# Fitting an antibody Fv to a phosphotyrosine phosphatase domain

The surface covered by this binder consisted mostly of loops, bordered by helical residues, and it mixed exposed aromatic side chains with arginines. It belonged to a phosphotyrosine protein phosphatase I domain-containing protein from unclassified Candidatus Rokubacteria.

Target sequence: MNFLFVCTGNVSRSPAAEAVFQDLTSGRYGIRSAGISRFCPRPLSRDDVGWADVVAVMEGDHRAFIVERWPDAASKVRVLEIEDRYHRHDPVLLRLLEAKLGTLLAEIEGGGMIGT

Starting Fv: VH: EVQLVESGGGLVQPGGSLRLSCAASGFTFKYNSINWVRQAPGKGLEWVGEIIDVQGYLTTHYAESVKGRFTISRDDSKNSLYLQMNSLKTEDTAVYYCAREQDFIMRPRSGGGYFDPWGQGTTVTVSS VL: DIVMTQTPLSLSVTPGQPASISCKSSQSLDDDVWPIQLNWVLQKPGQSPQRLIYEVSNRDSGVPDRFSGSGSGTDFTLKISRVEAEDVGVYYCMQSQKGWTFGQGTKLEIK

Structure prediction before any mutation:
């Protein structure tokens, strides 16, 4: 199962999400991060969207960007609602990500696992 | 009250060097896309280069006519942008402007594709 | 660098009549992720350029609906359904897909 984390700049929120999720899952899943700014370090690609089973974005505008271009991806997009106000290593951002990604992981693993 | 002011223009011989400065007021260069554009006497506008700052991730790009000779740099402590021009040619004679690209990051449909503000320009003359 | 070629370089139009300006790029401006960065600007006499159209077909705020843009790949068009006296000036297409490149300009005059 492959997870893609998307923010605008791919400098703070999506790389932090990638790192936090790597720790939460102990490397059990495929993980990438990307940005919707064309000038960011890792610009979002069509291959990333196709590769991902779950696309976790930070804001509604990120979802709108993806769905406008790839309408069939709408069902795999989740909005975390994390504002663009944190440095990459900000402890507040990391705690927020731990909480929100923990909930996402429980939903994904709980929804696919019956009678474990 | 957002303003850009260029300085450092002058007369220089072919093969010489010159450094232009751009100072901002009312905003900071950090996290912005800033461009150098020039206009030769009696000619249209020519883009020279850009420095793009996506949340601290910096890239620079240059027109082919100046690549390898011109370098854009930024000093955040002075809120200043520089254009270092080396190996100057007579065809580099122009008025040089610095200009900010509007809103290119978050809303591509509402931003990008134009400059506001423009500076007043600084004149560079490359002549023997 | 991407070269932008405009045709015609000059137009003389009777008020109320349509006008059309073509812009051709030396490379495709298509992108599979981001909108095409092809813009149209108008420079009125004695003024700085003002944006009319961004991302091929979107009118900037305050631009009348008689202006429309279209195109993809290497071929782009600006249309004015009914030219008015205030539309005089020089029209540029410009791309910001890879750096910035301006077309040569098209001078619009009223005859």
């Amino acid at each position: 199962m492959n997870f893609l984390f998307v923010c605008t700049g791919n400098v703070s929120r999506s790389p932090a999400a990638e790192a936090v999720f790597q720790d939460l899952t102990s490397g059990r899943y495929g993980i990438r991060s990307a940005g919707i700014s064309r000038f960011c370090p890792r610009p979002l690609s069509r291959d990333d969207v196709g590769w991902a089973d779950v696309v976790a974005v930070m804001e509604g505008d990120h979802r709108a960007f993806i769905v406008e271009r790839w309408p069939d991806a709408a069902s795999k997009v989740r909005v975390l609602e994390i504002e663009d106000r944190y440095h990459r290593h900000d402890p507040v951002l990391l705690r927020l990500l731990e909480a929100k990604l923990g909930t996402l992981l429980a939903e994904i693993e709980g929804g696919g696992m019956i009678g474990t | 009250e957002v303003q850009l002011v260029e300085s450092g223009g002058g007369l220089v011989q072919p093969g010489g060097s010159l450094r232009l400065s751009c100072a901002a007021s009312g905003f900071t260069f950090k996290y912005n896309s800033i461009n150098w554009v020039r206009q030769a006497p009696g000619k249209g506008l020519e883009w020279v280069g850009e420095i793009i700052d996506v949340q601290g991730y910096l890239t620079t790009h240059y027109a082919e006519s100046v690549k390898g000779r011109f370098t854009i740099s930024r000093d955040d402590s002075k809120n200043s942008l520089y254009l270092q021009m080396n190996s100057l040619k007579t065809e580099d004679t122009a008025v040089y402007y610095c200009a900010r690209e509007q809103d290119f990051i978050m809303r591509p449909r509402s931003g990008g594709g134009y400059f506001d503000p423009w500076g007043q320009g600084t004149t560079v003359t490359v002549s023997s | 660098d991407i070269v932008m070629t405009q045709t015609p370089l000059s137009l003389s139009v009777t008020p109320g009549q349509p006008a059309s300006i073509s812009c051709k790029s030396s490379q495709s401006l298509d992108d599979d992720v981001w909108p095409i960065q092809l813009n149209w600007v108008l420079q009125k006499p004695g003024q700085s350029p003002q944006r009319l159209i961004y991302e091929v077909s979107n009118r900037d705020s305050g631009v009348p609906d008689r202006f429309s843009g279209s195109g993809s790949g290497t071929d782009f068009t600006l249309k004015i359904s009914r030219v008015e006296a205030e539309d005089v000036g020089v029209y540029y297409c410009m791309q910001s897909q890879k750096g910035w490149t301006f077309g040569q300009g098209t001078k619009l005059e009223i005859k």

All structures and binding outcomes here were predicted, with no affinity measurements behind them. Each candidate was made from the best design so far, the incumbent, and compared with it. The prefixes H: and L: mark the binder's heavy and light chains, and target residues have no prefix. Numbering runs sequentially along each chain and follows no antibody scheme.

## 1. H:M106I and L:V33H

The first candidate combined H:M106I with L:V33H, and predicted binding was greatly reduced. In CDR-L1, L:V33 had nestled against L44, S45, F65 and W70 and made a backbone hydrogen bond to R69. In CDR-H3, H:M106 had only grazed T8.

The candidate could not be placed reliably on the target. A larger, polar histidine may have suited the valine's partly aromatic niche poorly, but neither mutation was tested alone. The starting design remained the incumbent.

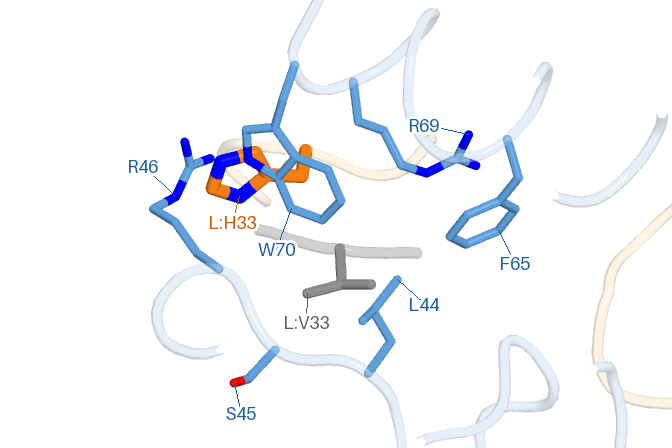
L:V33H is overlaid on the earlier pose near L44, S45, F65, R69 and W70, with the old side chain gray, the new one orange and target residues blue. Each close-up shows one of several predicted models, with close polar atoms joined by dashes; only those that persist from model to model count as bonds in the text.

## 2. L:D32F

L:D32F alone sharply reduced predicted binding. The CDR-L1 aspartate had formed a salt bridge with R46, on a target helix. No dependable pose emerged for the mutant, so the cause could only be inferred: phenylalanine removed the complementary charge and put a bulky ring in its place. The aspartate was retained.

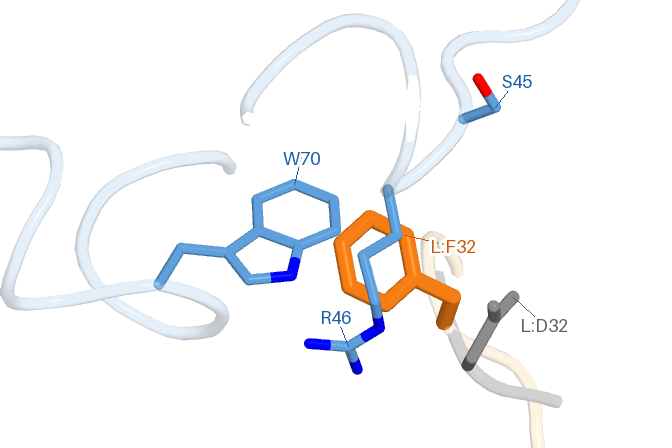
L:D32F is overlaid on the earlier pose beside S45, R46 and W70.

## 3. H:I105V

With H:I105V, predicted binding was greatly improved. The CDR-H3 isoleucine had merely brushed T8 and S37, whereas valine made a backbone hydrogen bond to S37 and rested against F39. Elsewhere, H:R109 gained contact with F65, while H:Q55 lost its hydrogen bond to the G9 backbone.

Valine keeps isoleucine's branch next to the backbone but is one carbon shorter, a shape that may have let the loop settle more closely. This candidate became the incumbent.

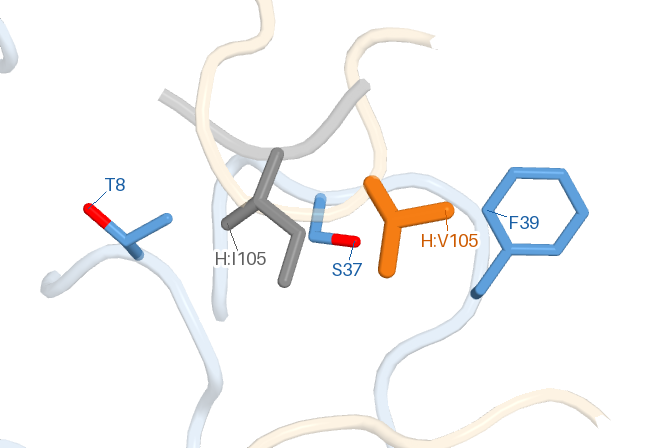
H:I105V is shown with T8, S37 and F39.

## 4. H:V105I and H:P108R

Pairing the reversion H:V105I with H:P108R greatly reduced predicted binding. The valine's contacts with S37 and F39 disappeared, as did those of the CDR-H3 proline with I36 and F65, and neither replacement engaged the target steadily. The H:R109 salt bridge to D61 and the L:S96 backbone hydrogen bond to R38 were also lost.

Because the reversion undid the preceding gain, it could have explained the drop by itself, leaving arginine's share uncertain. Neither mutation was kept.

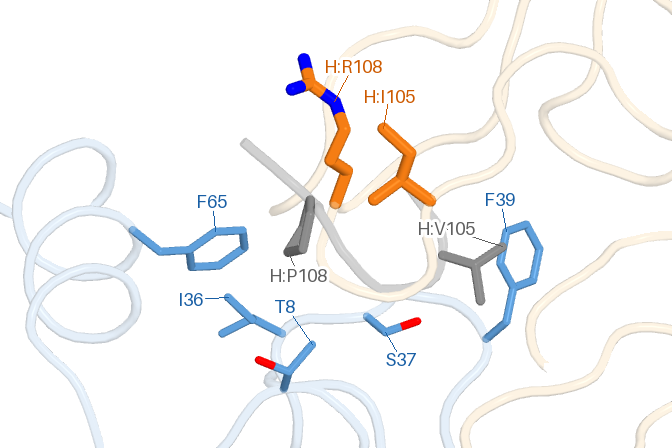
H:V105I and H:P108R appear among T8, I36, S37, F39 and F65.

## 5. H:D103K and H:P108I

The CDR-H3 mutations H:D103K and H:P108I brought a large reduction in predicted binding. H:D103 had no stable target partner at this stage, while H:P108 lay against I36 and F65.

Without a trustworthy pose, the new contacts were unknown. Reversing a charge near an arginine-bearing surface might have hurt, as might removing proline's restraint on the backbone, but the effects could not be separated. The incumbent stood.

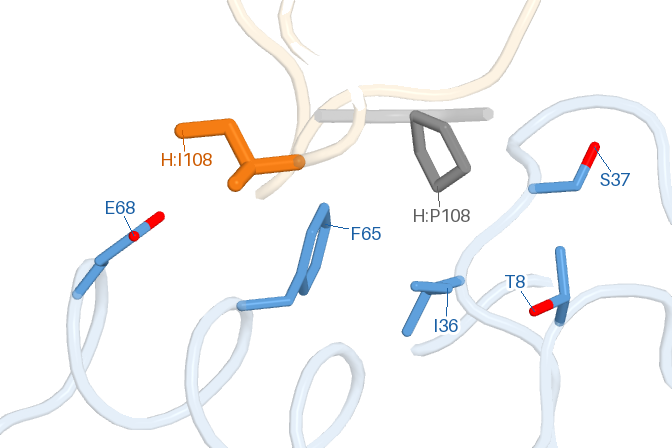
H:P108I is overlaid on the earlier pose near T8, I36, S37, F65 and E68.

## 6. H:G113D

H:G113D reduced predicted binding. The CDR-H3 glycine had made no lasting target contact, and aspartate added a salt bridge to R38. However, H:V105 lost its hold on S37 and F39, and H:R109 no longer lay against F65.

Glycine permits backbone angles that other residues resist, so replacing it may have reshaped the loop at a cost the new ion pair did not repay. The mutation was dropped.

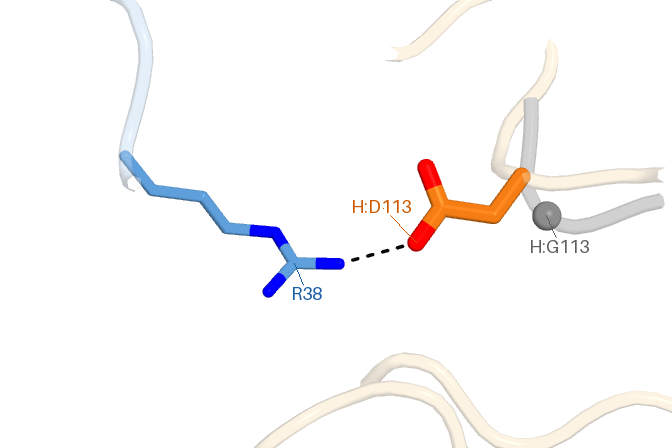
H:G113D is shown beside R38.

## 7. H:P108E

When H:P108E was tried alone, predicted binding was reduced. Proline's packing against I36 and F65 gave way to glancing contacts with T8, I36 and S37. H:V105 lost its hydrogen bond to S37 and its contact with F39, and H:M106 ceased to rest on T8.

A flexible, charged glutamate was probably a poor substitute for a rigid, nonpolar ring on this hydrophobic patch. Proline stayed.

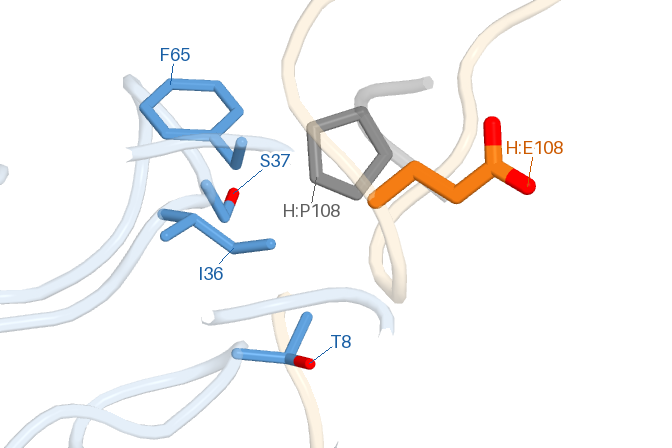
H:P108E appears with T8, I36, S37 and F65.

## 8. H:Q55S

The CDR-H2 mutation H:Q55S left predicted binding much reduced. Glutamine had touched V11 and hydrogen-bonded to D84. Serine preserved only the V11 contact, presumably because its hydroxyl could not reach the carboxylate.

The losses extended to CDR-H3, where H:V105 gave up its interactions with S37 and F39, and H:M106 its packing against T8. The incumbent was kept.

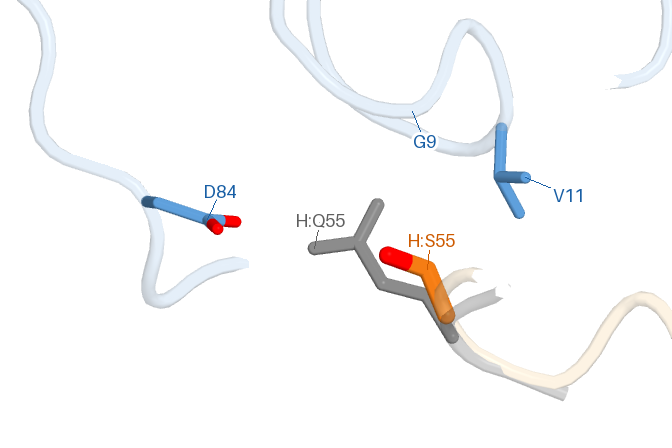
H:Q55S is shown with G9, V11 and D84.

## 9. H:V105I and H:P108E

Together, H:V105I and H:P108E greatly reduced predicted binding. Isoleucine kept none of valine's steady contacts, and glutamate lay against S37 and F39 instead of I36 and F65. H:R109 lost its contact with F65 and a salt bridge to E68, and L:S96 lost its backbone hydrogen bond to R38.

H:P108E alone had been less damaging, which suggested that isoleucine added a penalty of its own. The pair was discarded.

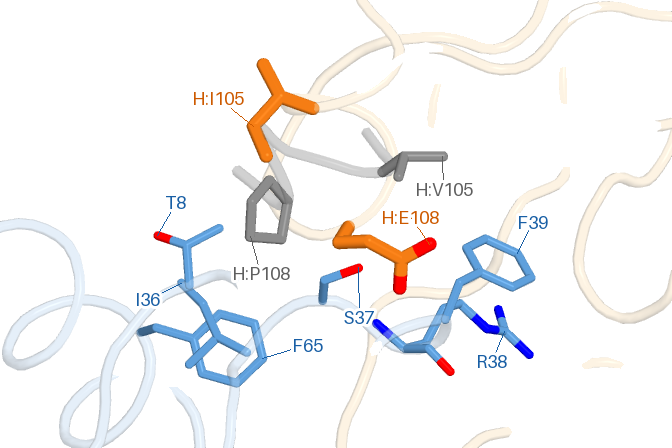
H:V105I and H:P108E appear among T8, I36, S37, R38, F39 and F65.

## 10. H:G112E and L:S96E

The candidate carrying H:G112E and L:S96E showed improved predicted binding. Neither glycine nor glutamate at H:112, in CDR-H3, held a steady target contact, and L:96, in CDR-L3, kept its backbone hydrogen bond to R38.

The contacts changed elsewhere. H:Y31 settled against T8 and G9 and hydrogen-bonded to the G9 backbone, while H:Y57 lost contact with C40. H:V105 lost its S37 hydrogen bond and F39 packing, so these were evidently not indispensable. Added negative charge may have complemented the target's arginines, but neither mutation could be credited individually. Both entered the new incumbent.

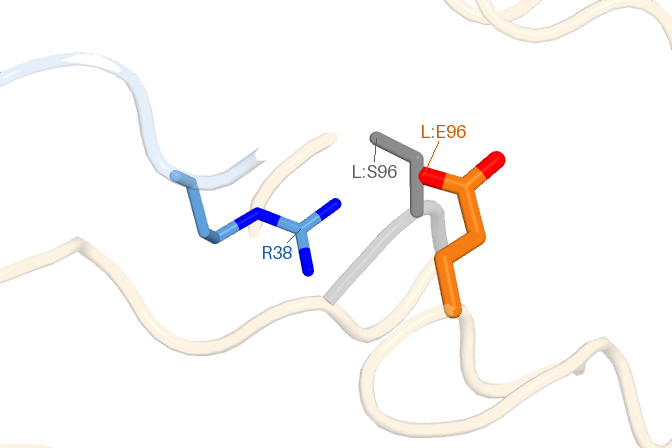
L:S96E is shown beside R38.

## 11. L:E96M

After L:E96M, predicted binding was essentially unchanged. Methionine made the same backbone hydrogen bond to R38 as glutamate and serine had. Such a bond need not depend on the side chain, and the result suggested that negative charge at L:96 was unnecessary. The incumbent kept its glutamate.

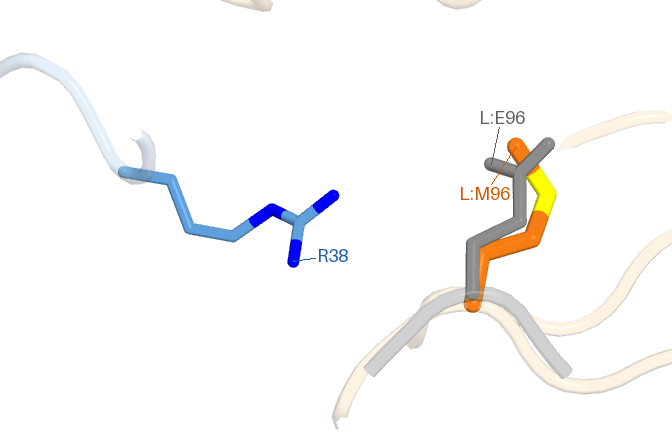
L:E96M appears next to R38.

## 12. H:K30N

H:K30N, in CDR-H1, improved predicted binding. Lysine had made only marginal contact with D84, and asparagine had no persistent target partner, so the contacts did not explain the gain. An effect on loop shape or overall charge was possible. This candidate became the incumbent.

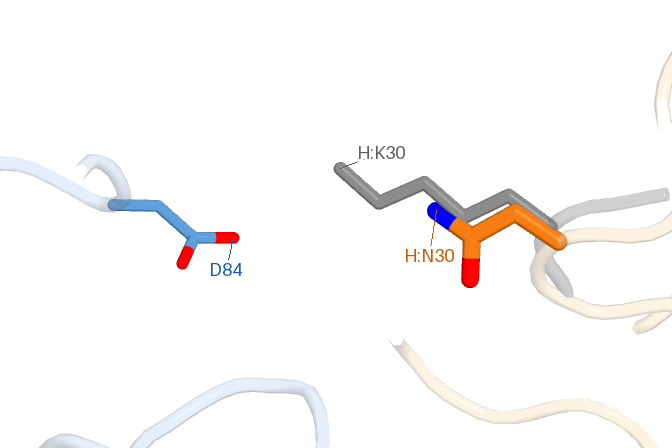
H:K30N is shown with D84.

## 13. H:Q55R and H:D103H

Introducing H:Q55R with H:D103H strongly reduced predicted binding. Arginine kept the V11 contact, replaced glutamine's hydrogen bond to D84 with packing and a salt bridge, and hydrogen-bonded to the Y86 backbone. H:D103 by now lay against S37 and F39 and hydrogen-bonded to S37. Histidine touched S37, R38 and F39 but lacked that bond.

H:Y57 also lost contact with P41, and L:W34 with S37. The bulkier residues may have displaced their neighbors, or the aspartate's charge and hydrogen bond may have been missed. Neither mutation could be singled out, and neither was carried forward.

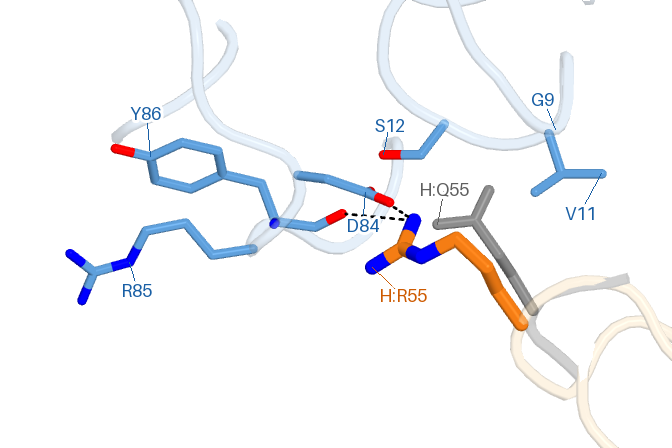
H:Q55R appears with G9, V11, S12, D84, R85 and Y86.

## 14. H:V105M

H:V105M left predicted binding about the same. In this incumbent, valine lay against T8, I36 and S37. Methionine retained T8 and S37, while H:F104 lost contact with F65 and L:W34 with S37.

Size alone therefore seemed unlikely to explain isoleucine's earlier showing. Flexible, unbranched methionine may have adapted where isoleucine could not, although the surrounding sequence had also changed. Valine was retained.

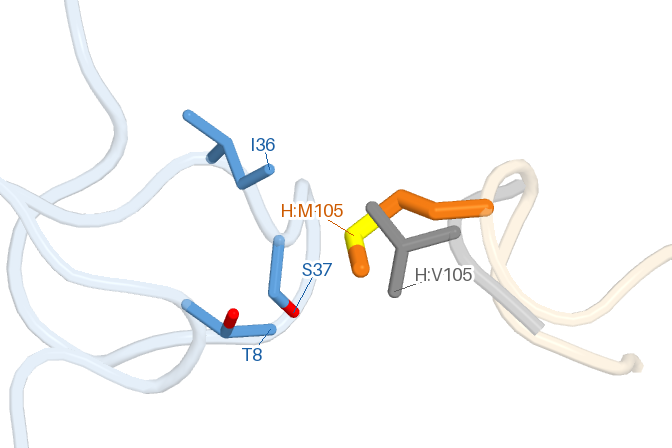
H:V105M is shown with T8, I36 and S37.

## The resulting design and the target's preferences

Candidate 12 was the best overall. It carried H:K30N, H:I105V, H:G112E and L:S96E, its interface was modelled with confidence, and its predicted binding was greatly improved over the start.

Final Fv: VH: EVQLVESGGGLVQPGGSLRLSCAASGFTFNYNSINWVRQAPGKGLEWVGEIIDVQGYLTTHYAESVKGRFTISRDDSKNSLYLQMNSLKTEDTAVYYCAREQDFVMRPRSGEGYFDPWGQGTTVTVSS VL: DIVMTQTPLSLSVTPGQPASISCKSSQSLDDDVWPIQLNWVLQKPGQSPQRLIYEVSNRDSGVPDRFSGSGSGTDFTLKISRVEAEDVGVYYCMQEQKGWTFGQGTKLEIK

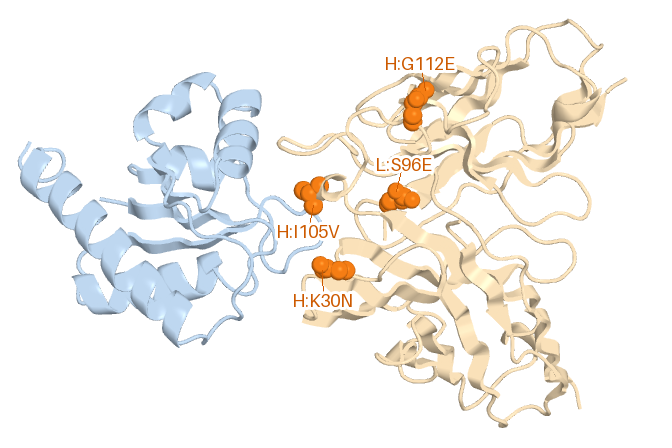
The final complex is shown with the target pale blue, the binder pale orange and the side chains that differ from the start as orange spheres.

The modelled interface centered on the target loop from I36 to P43. F39 was surrounded by H:S33, H:I52, H:V54, H:E101 and H:D103, while R38 formed a salt bridge with H:E101 and a backbone hydrogen bond with L:E96. The aromatic L:W34 spanned this loop and F65, and H:Y31 covered T8 and G9. Most of these binder positions were never varied.

The predictions favored an acidic side chain at L:32 facing R46, glutamine's polar reach at H:55 toward D84, and valine or methionine at H:105. They also favored keeping H:P108 and H:G113, and preferred asparagine to lysine at H:30, while L:96 was tolerant. Support for a small hydrophobic residue at L:33, aspartate at H:103 and glutamate at H:112 came only from paired mutations. They disfavored isoleucine at H:105, phenylalanine at L:32, serine at H:55, and new salt bridges gained at the expense of neighboring packing.